Target, a DUF718 domain protein from Dikarya: MSQAVHRFAQIVKLKPQHLAEYKDVHARVWPDVLAQIKQCNIKDYSIFYDDKSHVLFASFKYVGSDYKADMALMAENPRVREWWRMTDAWQESVVPGAVSSEAGEPSWWKPVEEVFYMP

Starting binder, an 85-residue minibinder: SRRELVRGMIRLAREFMARNGVSGERAEKIMRELRKAGEYDDEPKAYAIMMESLSDDPELSRKYLEELQRLRAESAAADAAAAQQ

The site is a largely helical surface of the target. Its helices supply the nonpolar Val25, Met86 and Trp90, the acidic Glu21, Asp24 and Glu82, and the basic Arg79 and Arg85, while loops add Gln17, His18, Arg28 and Trp30. The binder meets this surface with helix 3, the loop just before it, and helix 4. Every structure and binding change described here is computed by a model, and none is measured. Each mutant carries one swap and is compared with the running best, initially the starting binder.

The swap p.Asp42Gln makes predicted binding much weaker. Binder Asp42 lies in the loop before helix 3 and forms a salt bridge with target Arg79. Glutamine can still hydrogen-bond, but it is longer and uncharged, and the model cannot place the mutant on the target with confidence. The loss of the charge pair is a likely cause.

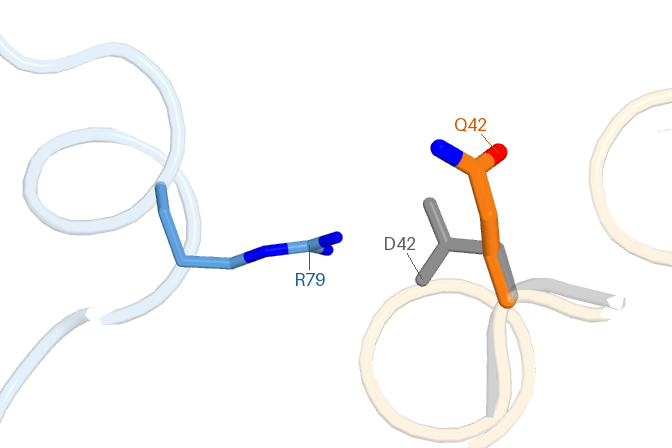
The p.Asp42Gln mutant laid onto the earlier pose near target Arg79, with the old side chain gray, the new one orange and target residues blue. In every panel, a dashed line is a polar contact in that particular model; the text goes by what most predictions agree on, which may be fewer bonds.

The p.Ala48Phe substitution sharply reduces predicted affinity. In helix 3, binder Ala48 rests against target Trp30 and Met86. No reliable complex emerges with phenylalanine. Although these neighbors suit a nonpolar side chain, a methyl group that already reaches them probably leaves too little room for a ring.

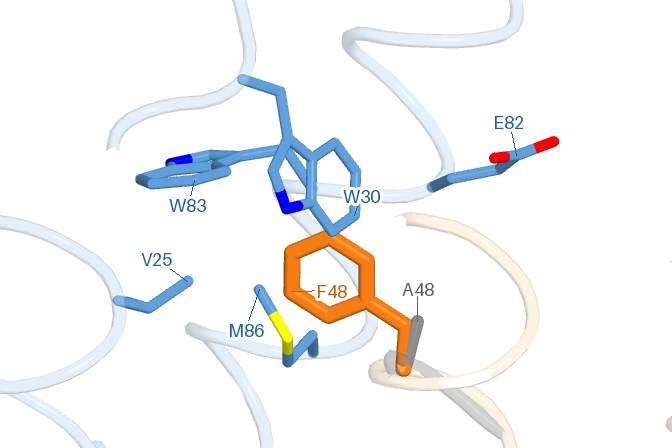
The p.Ala48Phe mutant laid onto the earlier pose, with target Val25, Trp30, Glu82, Trp83 and Met86.

For mutant p.Arg72Met, computed affinity is far lower than that of the running best. Binder Arg72, in helix 4, makes a salt bridge with target Asp24 and lies against target Arg28, despite their shared positive charge. Methionine removes both the attraction and the possible repulsion, and the binding mode becomes uncertain. The bridge appears to be worth more than the like charge costs.

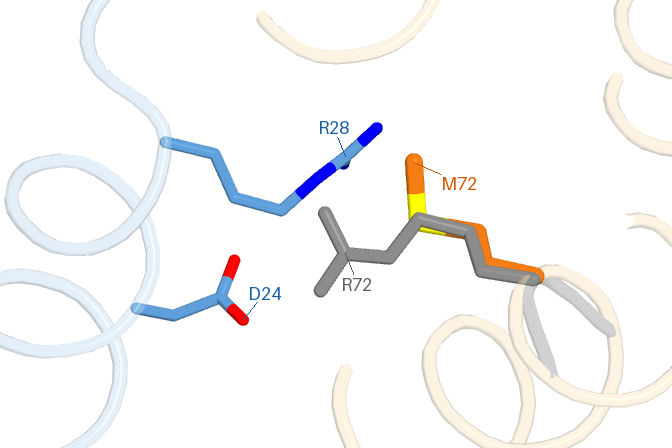
The p.Arg72Met mutant laid onto the earlier pose, with target Asp24 and Arg28.

With p.Met51Pro, predicted affinity weakens greatly. Binder Met51 extends from helix 3 to target Met86 and Trp90, and the proline mutant has no dependable placement. Proline lacks both the reach of methionine and the backbone NH needed within a helix, so lost packing and helix distortion may each contribute.

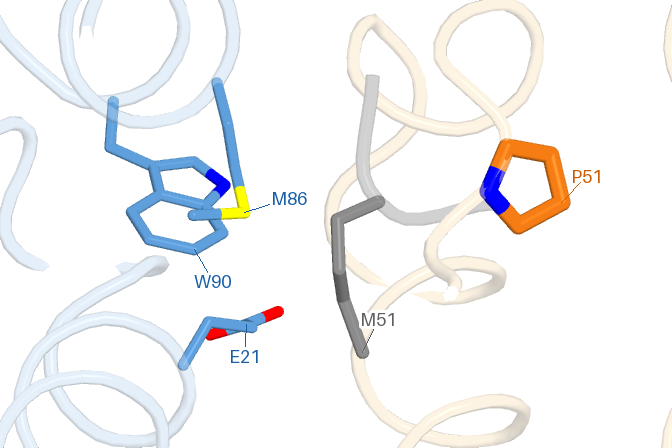
The p.Met51Pro mutant laid onto the earlier pose, with target Glu21, Met86 and Trp90.

Introducing p.Ser55Thr into the binder lowers its expected affinity by a wide margin. Ser55, in helix 3, hydrogen-bonds through its backbone to target His18. Threonine could in principle do the same, yet the model settles on no trustworthy arrangement. The original contact does not explain this, though the added methyl branch may crowd a close approach or sit poorly in the helix.

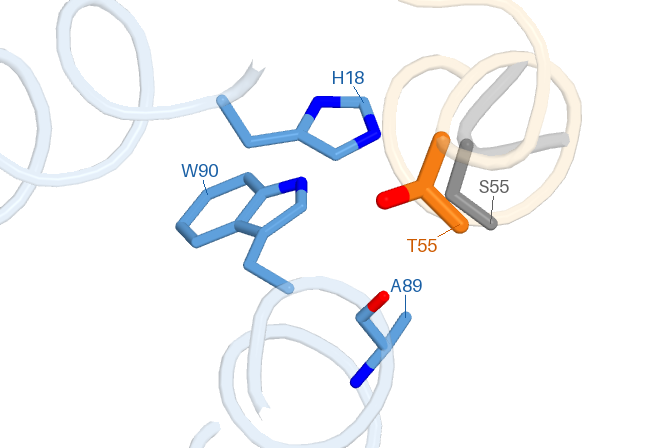
The p.Ser55Thr mutant laid onto the earlier pose, with target His18, Ala89 and Trp90.

The swap p.Glu52Arg makes predicted binding stronger. Binder Glu52, in helix 3, lies against target Arg85 and Met86 without forming a salt bridge. Arginine keeps this packing and brings a like charge close to Arg85, which would ordinarily be a liability. Elsewhere, binder Lys45 now packs against target Glu82, while binder Arg62 touches target Ala20 and makes a backbone hydrogen bond to target Glu21. The benefit may therefore come from a small adjustment across the interface, since the local contacts do not account for it. This mutant becomes the running best.

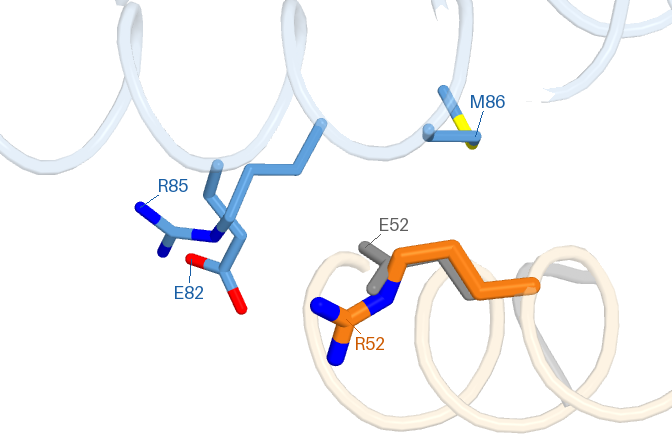
The p.Glu52Arg swap, with target Glu82, Arg85 and Met86.

The p.Ser61Gly substitution greatly reduces computed affinity. From helix 4, binder Ser61 hydrogen-bonds to target Glu21. With glycine, the model is unsure how the proteins meet. Removing the hydroxyl deprives the acidic group of a partner, and the flexibility of glycine may also loosen the helix.

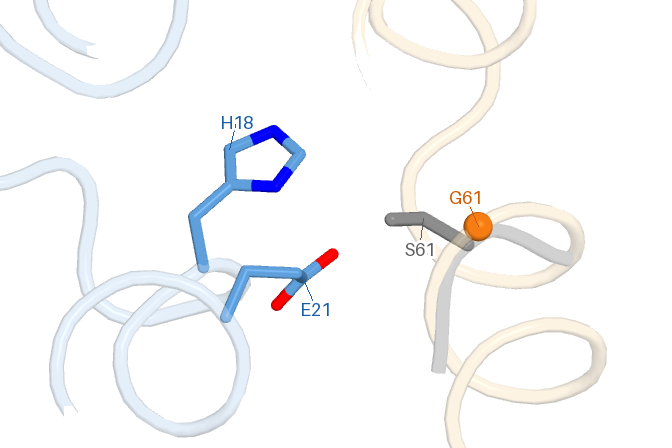
The p.Ser61Gly swap, with target His18 and Glu21.

Mutant p.Pro58Leu has a far lower predicted affinity than the running best. Binder Pro58, near the start of helix 4, nestles against the target loop at Gln17 and His18. Leucine yields no convincing complex. Proline often suits the first turn of a helix, and its compact ring may fit this polar loop better than a projecting hydrophobic branch does.

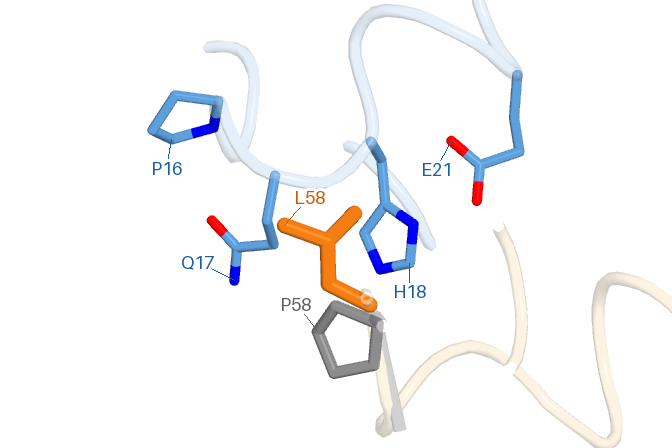
The p.Pro58Leu mutant laid onto the earlier pose, with target Pro16, Gln17, His18 and Glu21.

With p.Met51Phe, predicted affinity improves. In the running best, binder Met51 touches target Glu21, Met86 and Trp90. Phenylalanine keeps Glu21 and Trp90 but gives up Met86, and nearby binder Ala48 gains contact with target Glu82. A broad, rigid ring plausibly complements the tryptophan better than a flexible chain, so the quality of the fit may outweigh the lost neighbor. The swap joins Arg52 in the running best.

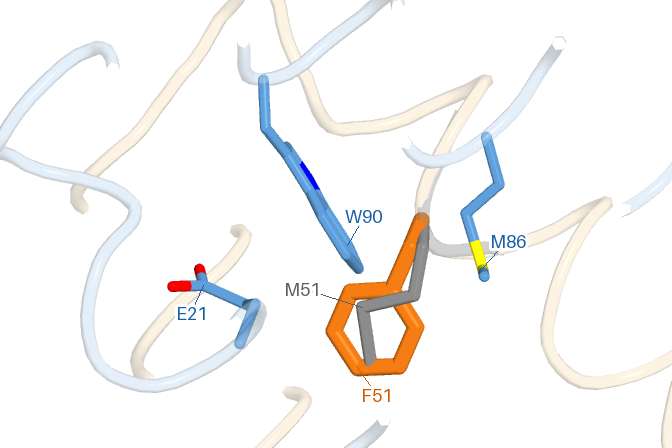
The p.Met51Phe swap, with target Glu21, Met86 and Trp90.

Introducing p.Tyr47Trp lowers the binder's modelled affinity steeply. Tyr47, in helix 3, does two jobs: it hydrogen-bonds to target Asp24 and packs against target Val25 and Met86. The tryptophan mutant cannot be positioned with any assurance. Its ring system is larger and holds its hydrogen-bond donor in a different place, so it probably cannot satisfy the polar and nonpolar partners together.

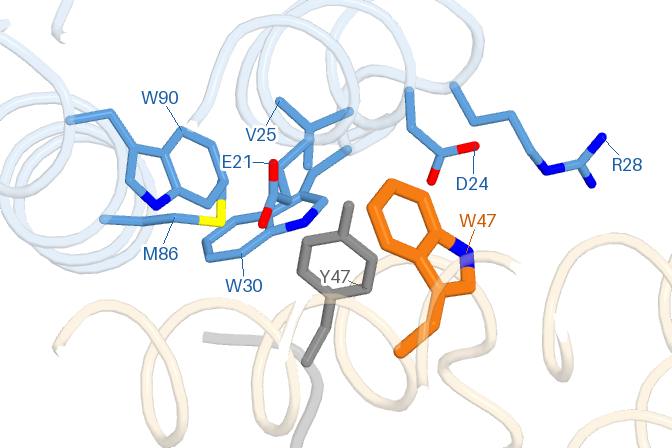
The p.Tyr47Trp swap, with target Glu21, Asp24, Val25, Arg28, Trp30, Met86 and Trp90.

The swap p.Glu43Asp makes expected binding much weaker. Binder Glu43, at the start of helix 3, forms a salt bridge with target Arg28. Aspartate has the same charge but is shorter by a methylene group, and it holds no lasting contact with the target. Binder Pro44 also loses its packing against target Arg79, and binder Arg62 its backbone bond to target Glu21. The charge seems useful only when the side chain is long enough to deliver it.

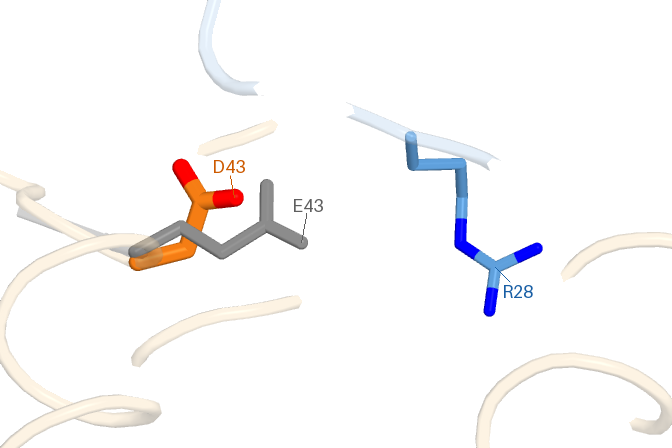
The p.Glu43Asp swap, with target Arg28.

The p.Ser61Glu substitution severely reduces predicted affinity. It replaces the binder hydroxyl that bonds to target Glu21 with a larger, negatively charged group, and the resulting complex is too uncertain to interpret. Repulsion between the acids is plausible. Glycine and glutamate both lack the hydrogen-bond donor of serine, however, which offers a common explanation for their results.

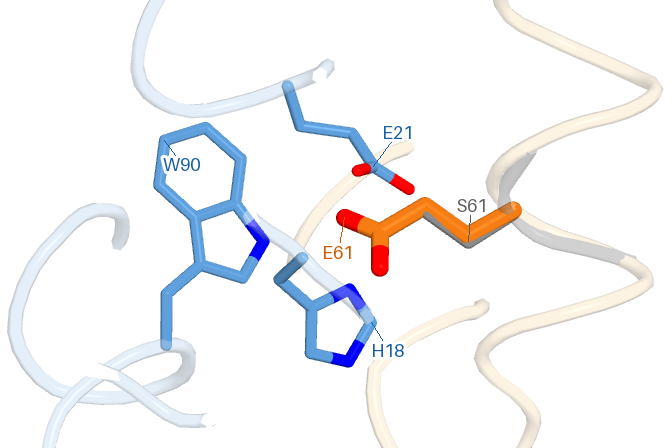
The p.Ser61Glu mutant laid onto the earlier pose, with target His18, Glu21 and Trp90.

For mutant p.Gln69Leu, computed affinity falls far below that of the running best. Binder Gln69, in helix 4, hydrogen-bonds to target Asp24, whereas leucine only grazes that residue. The contact of binder Ala48 with target Glu82 also disappears, as does the backbone bond from binder Arg62 to target Glu21. A hydrocarbon offers the carboxylate no hydrogen bond, and losing this link may unsettle the wider interface.

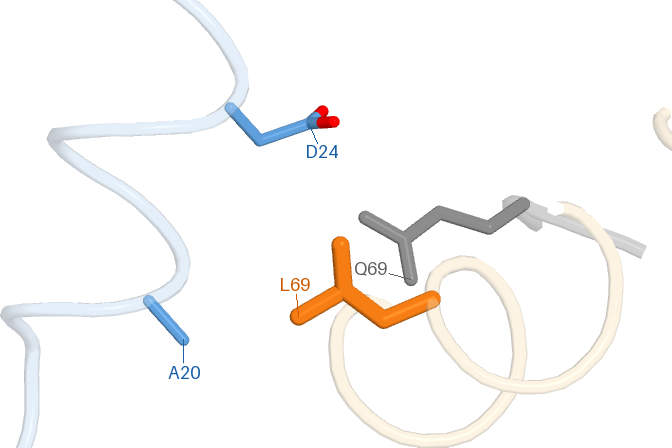
The p.Gln69Leu swap, with target Ala20 and Asp24.

With p.Phe51Leu, predicted affinity weakens drastically. Binder Phe51 lies against target Glu21 and Trp90, and substituting leucine leaves the docking in doubt. Hydrophobic character alone appears insufficient here. Leucine is shorter than either phenylalanine or methionine and branches near its tip, so it may cover the tryptophan poorly.

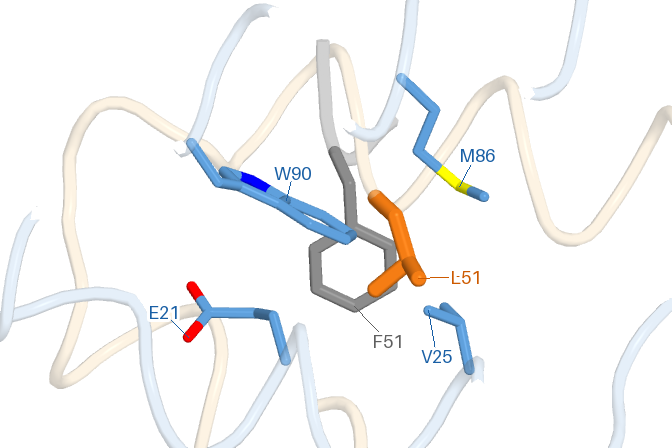
The p.Phe51Leu swap, with target Glu21, Val25, Met86 and Trp90.

Introducing p.Pro44Tyr keeps the binder's predicted affinity about the same. Pro44, early in helix 3, packs against target Trp30 and Arg79. Tyrosine retains both and also reaches target Pro31, while binder Arg72 stops packing against target Arg28. The position evidently has room for a flat ring, but the gain and loss may offset each other. The running best keeps proline.

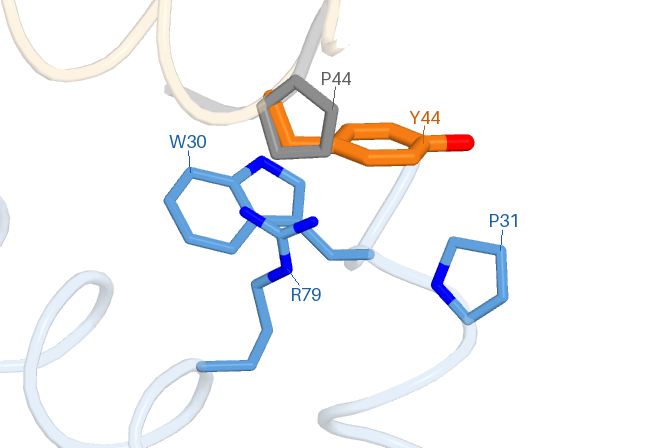
The p.Pro44Tyr swap, with target Trp30, Pro31 and Arg79.

The swap p.Phe51Ala makes modelled binding far weaker. It cuts away the binder ring that meets target Glu21 and Trp90, and no credible bound arrangement is found. Alanine favors helices, so missing packing is a likelier cause than backbone disruption. Together with proline and leucine, it suggests that this position needs a side chain with considerable reach.

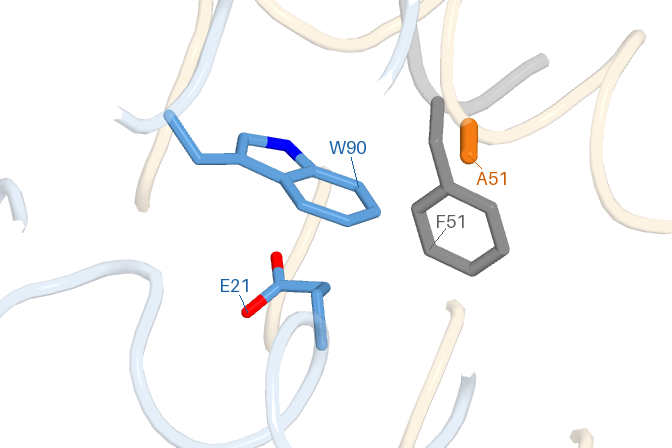
The p.Phe51Ala swap, with target Glu21 and Trp90.

The p.Pro44Leu substitution reduces predicted affinity by a large amount. Leucine touches target Trp30 and Arg79 just as binder Pro44 does, so the contacts leave the decline unexplained. Size alone is an unlikely reason, because the larger tyrosine is tolerated. A ring may simply sit better against these residues than a branched chain.

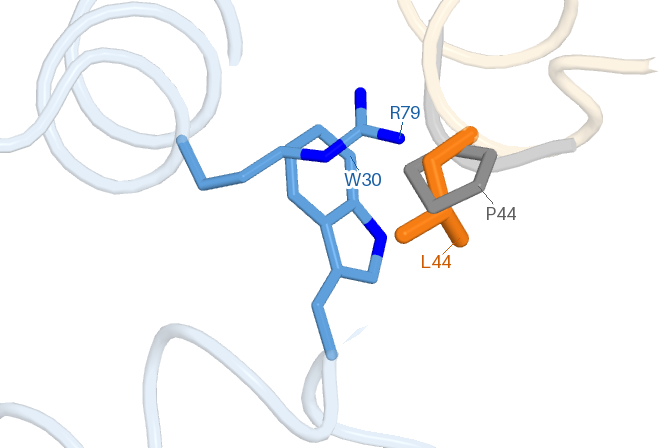
The p.Pro44Leu swap, with target Trp30 and Arg79.

Mutant p.Lys45Gln has a predicted affinity similar to that of the running best. Binder Lys45, in helix 3, both packs against target Glu82 and forms a salt bridge with it. Glutamine preserves the packing without the bridge. This charge pair therefore seems to contribute little on balance, perhaps because the lysine also lies in the vicinity of positively charged target residues. The running best retains Lys45.

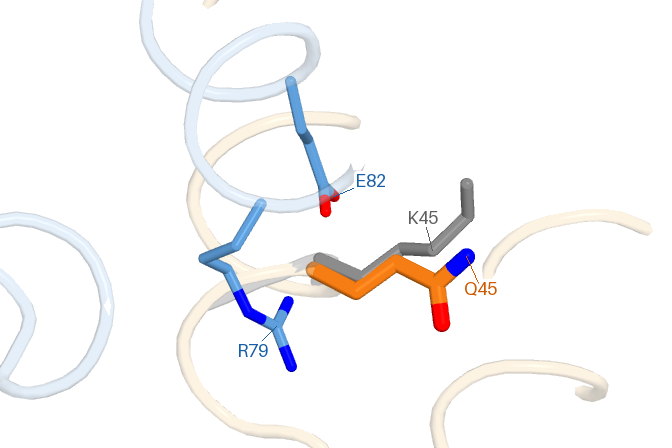
The p.Lys45Gln swap, with target Arg79 and Glu82.

The best design overall is p.Met51Phe + p.Glu52Arg. It has a confidently modelled interface and is predicted to bind far better than the starting binder.

Its sequence is: SRRELVRGMIRLAREFMARNGVSGERAEKIMRELRKAGEYDDEPKAYAIMFRSLSDDPELSRKYLEELQRLRAESAAADAAAAQQ

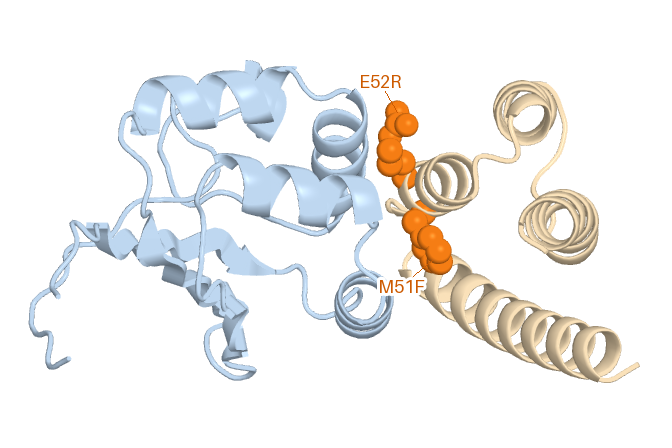
The whole final complex, with the target pale blue, the binder pale orange and the side chains changed by p.Met51Phe + p.Glu52Arg as orange spheres.

Against this target, the predictions favor a closely fitted nonpolar center on binder helix 3. Position 51 does best with phenylalanine against target Trp90, position 48 with a small alanine against Trp30 and Met86, and position 47 with a tyrosine that combines packing with a hydrogen bond to Asp24. Binder position 44 accepts proline or tyrosine beside target Trp30. At position 52, arginine is preferred to glutamate despite the nearby target Arg85, for reasons that remain uncertain.

Around this center, the predictions favor polar groups of the appropriate charge and length. Binder Asp42 and Glu43 pair with target Arg79 and Arg28. On helix 4, Ser61 serves target Glu21, while Gln69 and Arg72 serve target Asp24. Compact Ser55 and Pro58 suit the target loop around His18, and binder position 45 is more permissive, taking lysine or glutamine.

The changes the predictions disfavor are added bulk at binder positions 47, 48, 55 and 58, leucine at 44, and shorter side chains at 43 and 51. They likewise argue against neutralizing Asp42 or removing the hydrogen-bond donors that face target Glu21 and Asp24.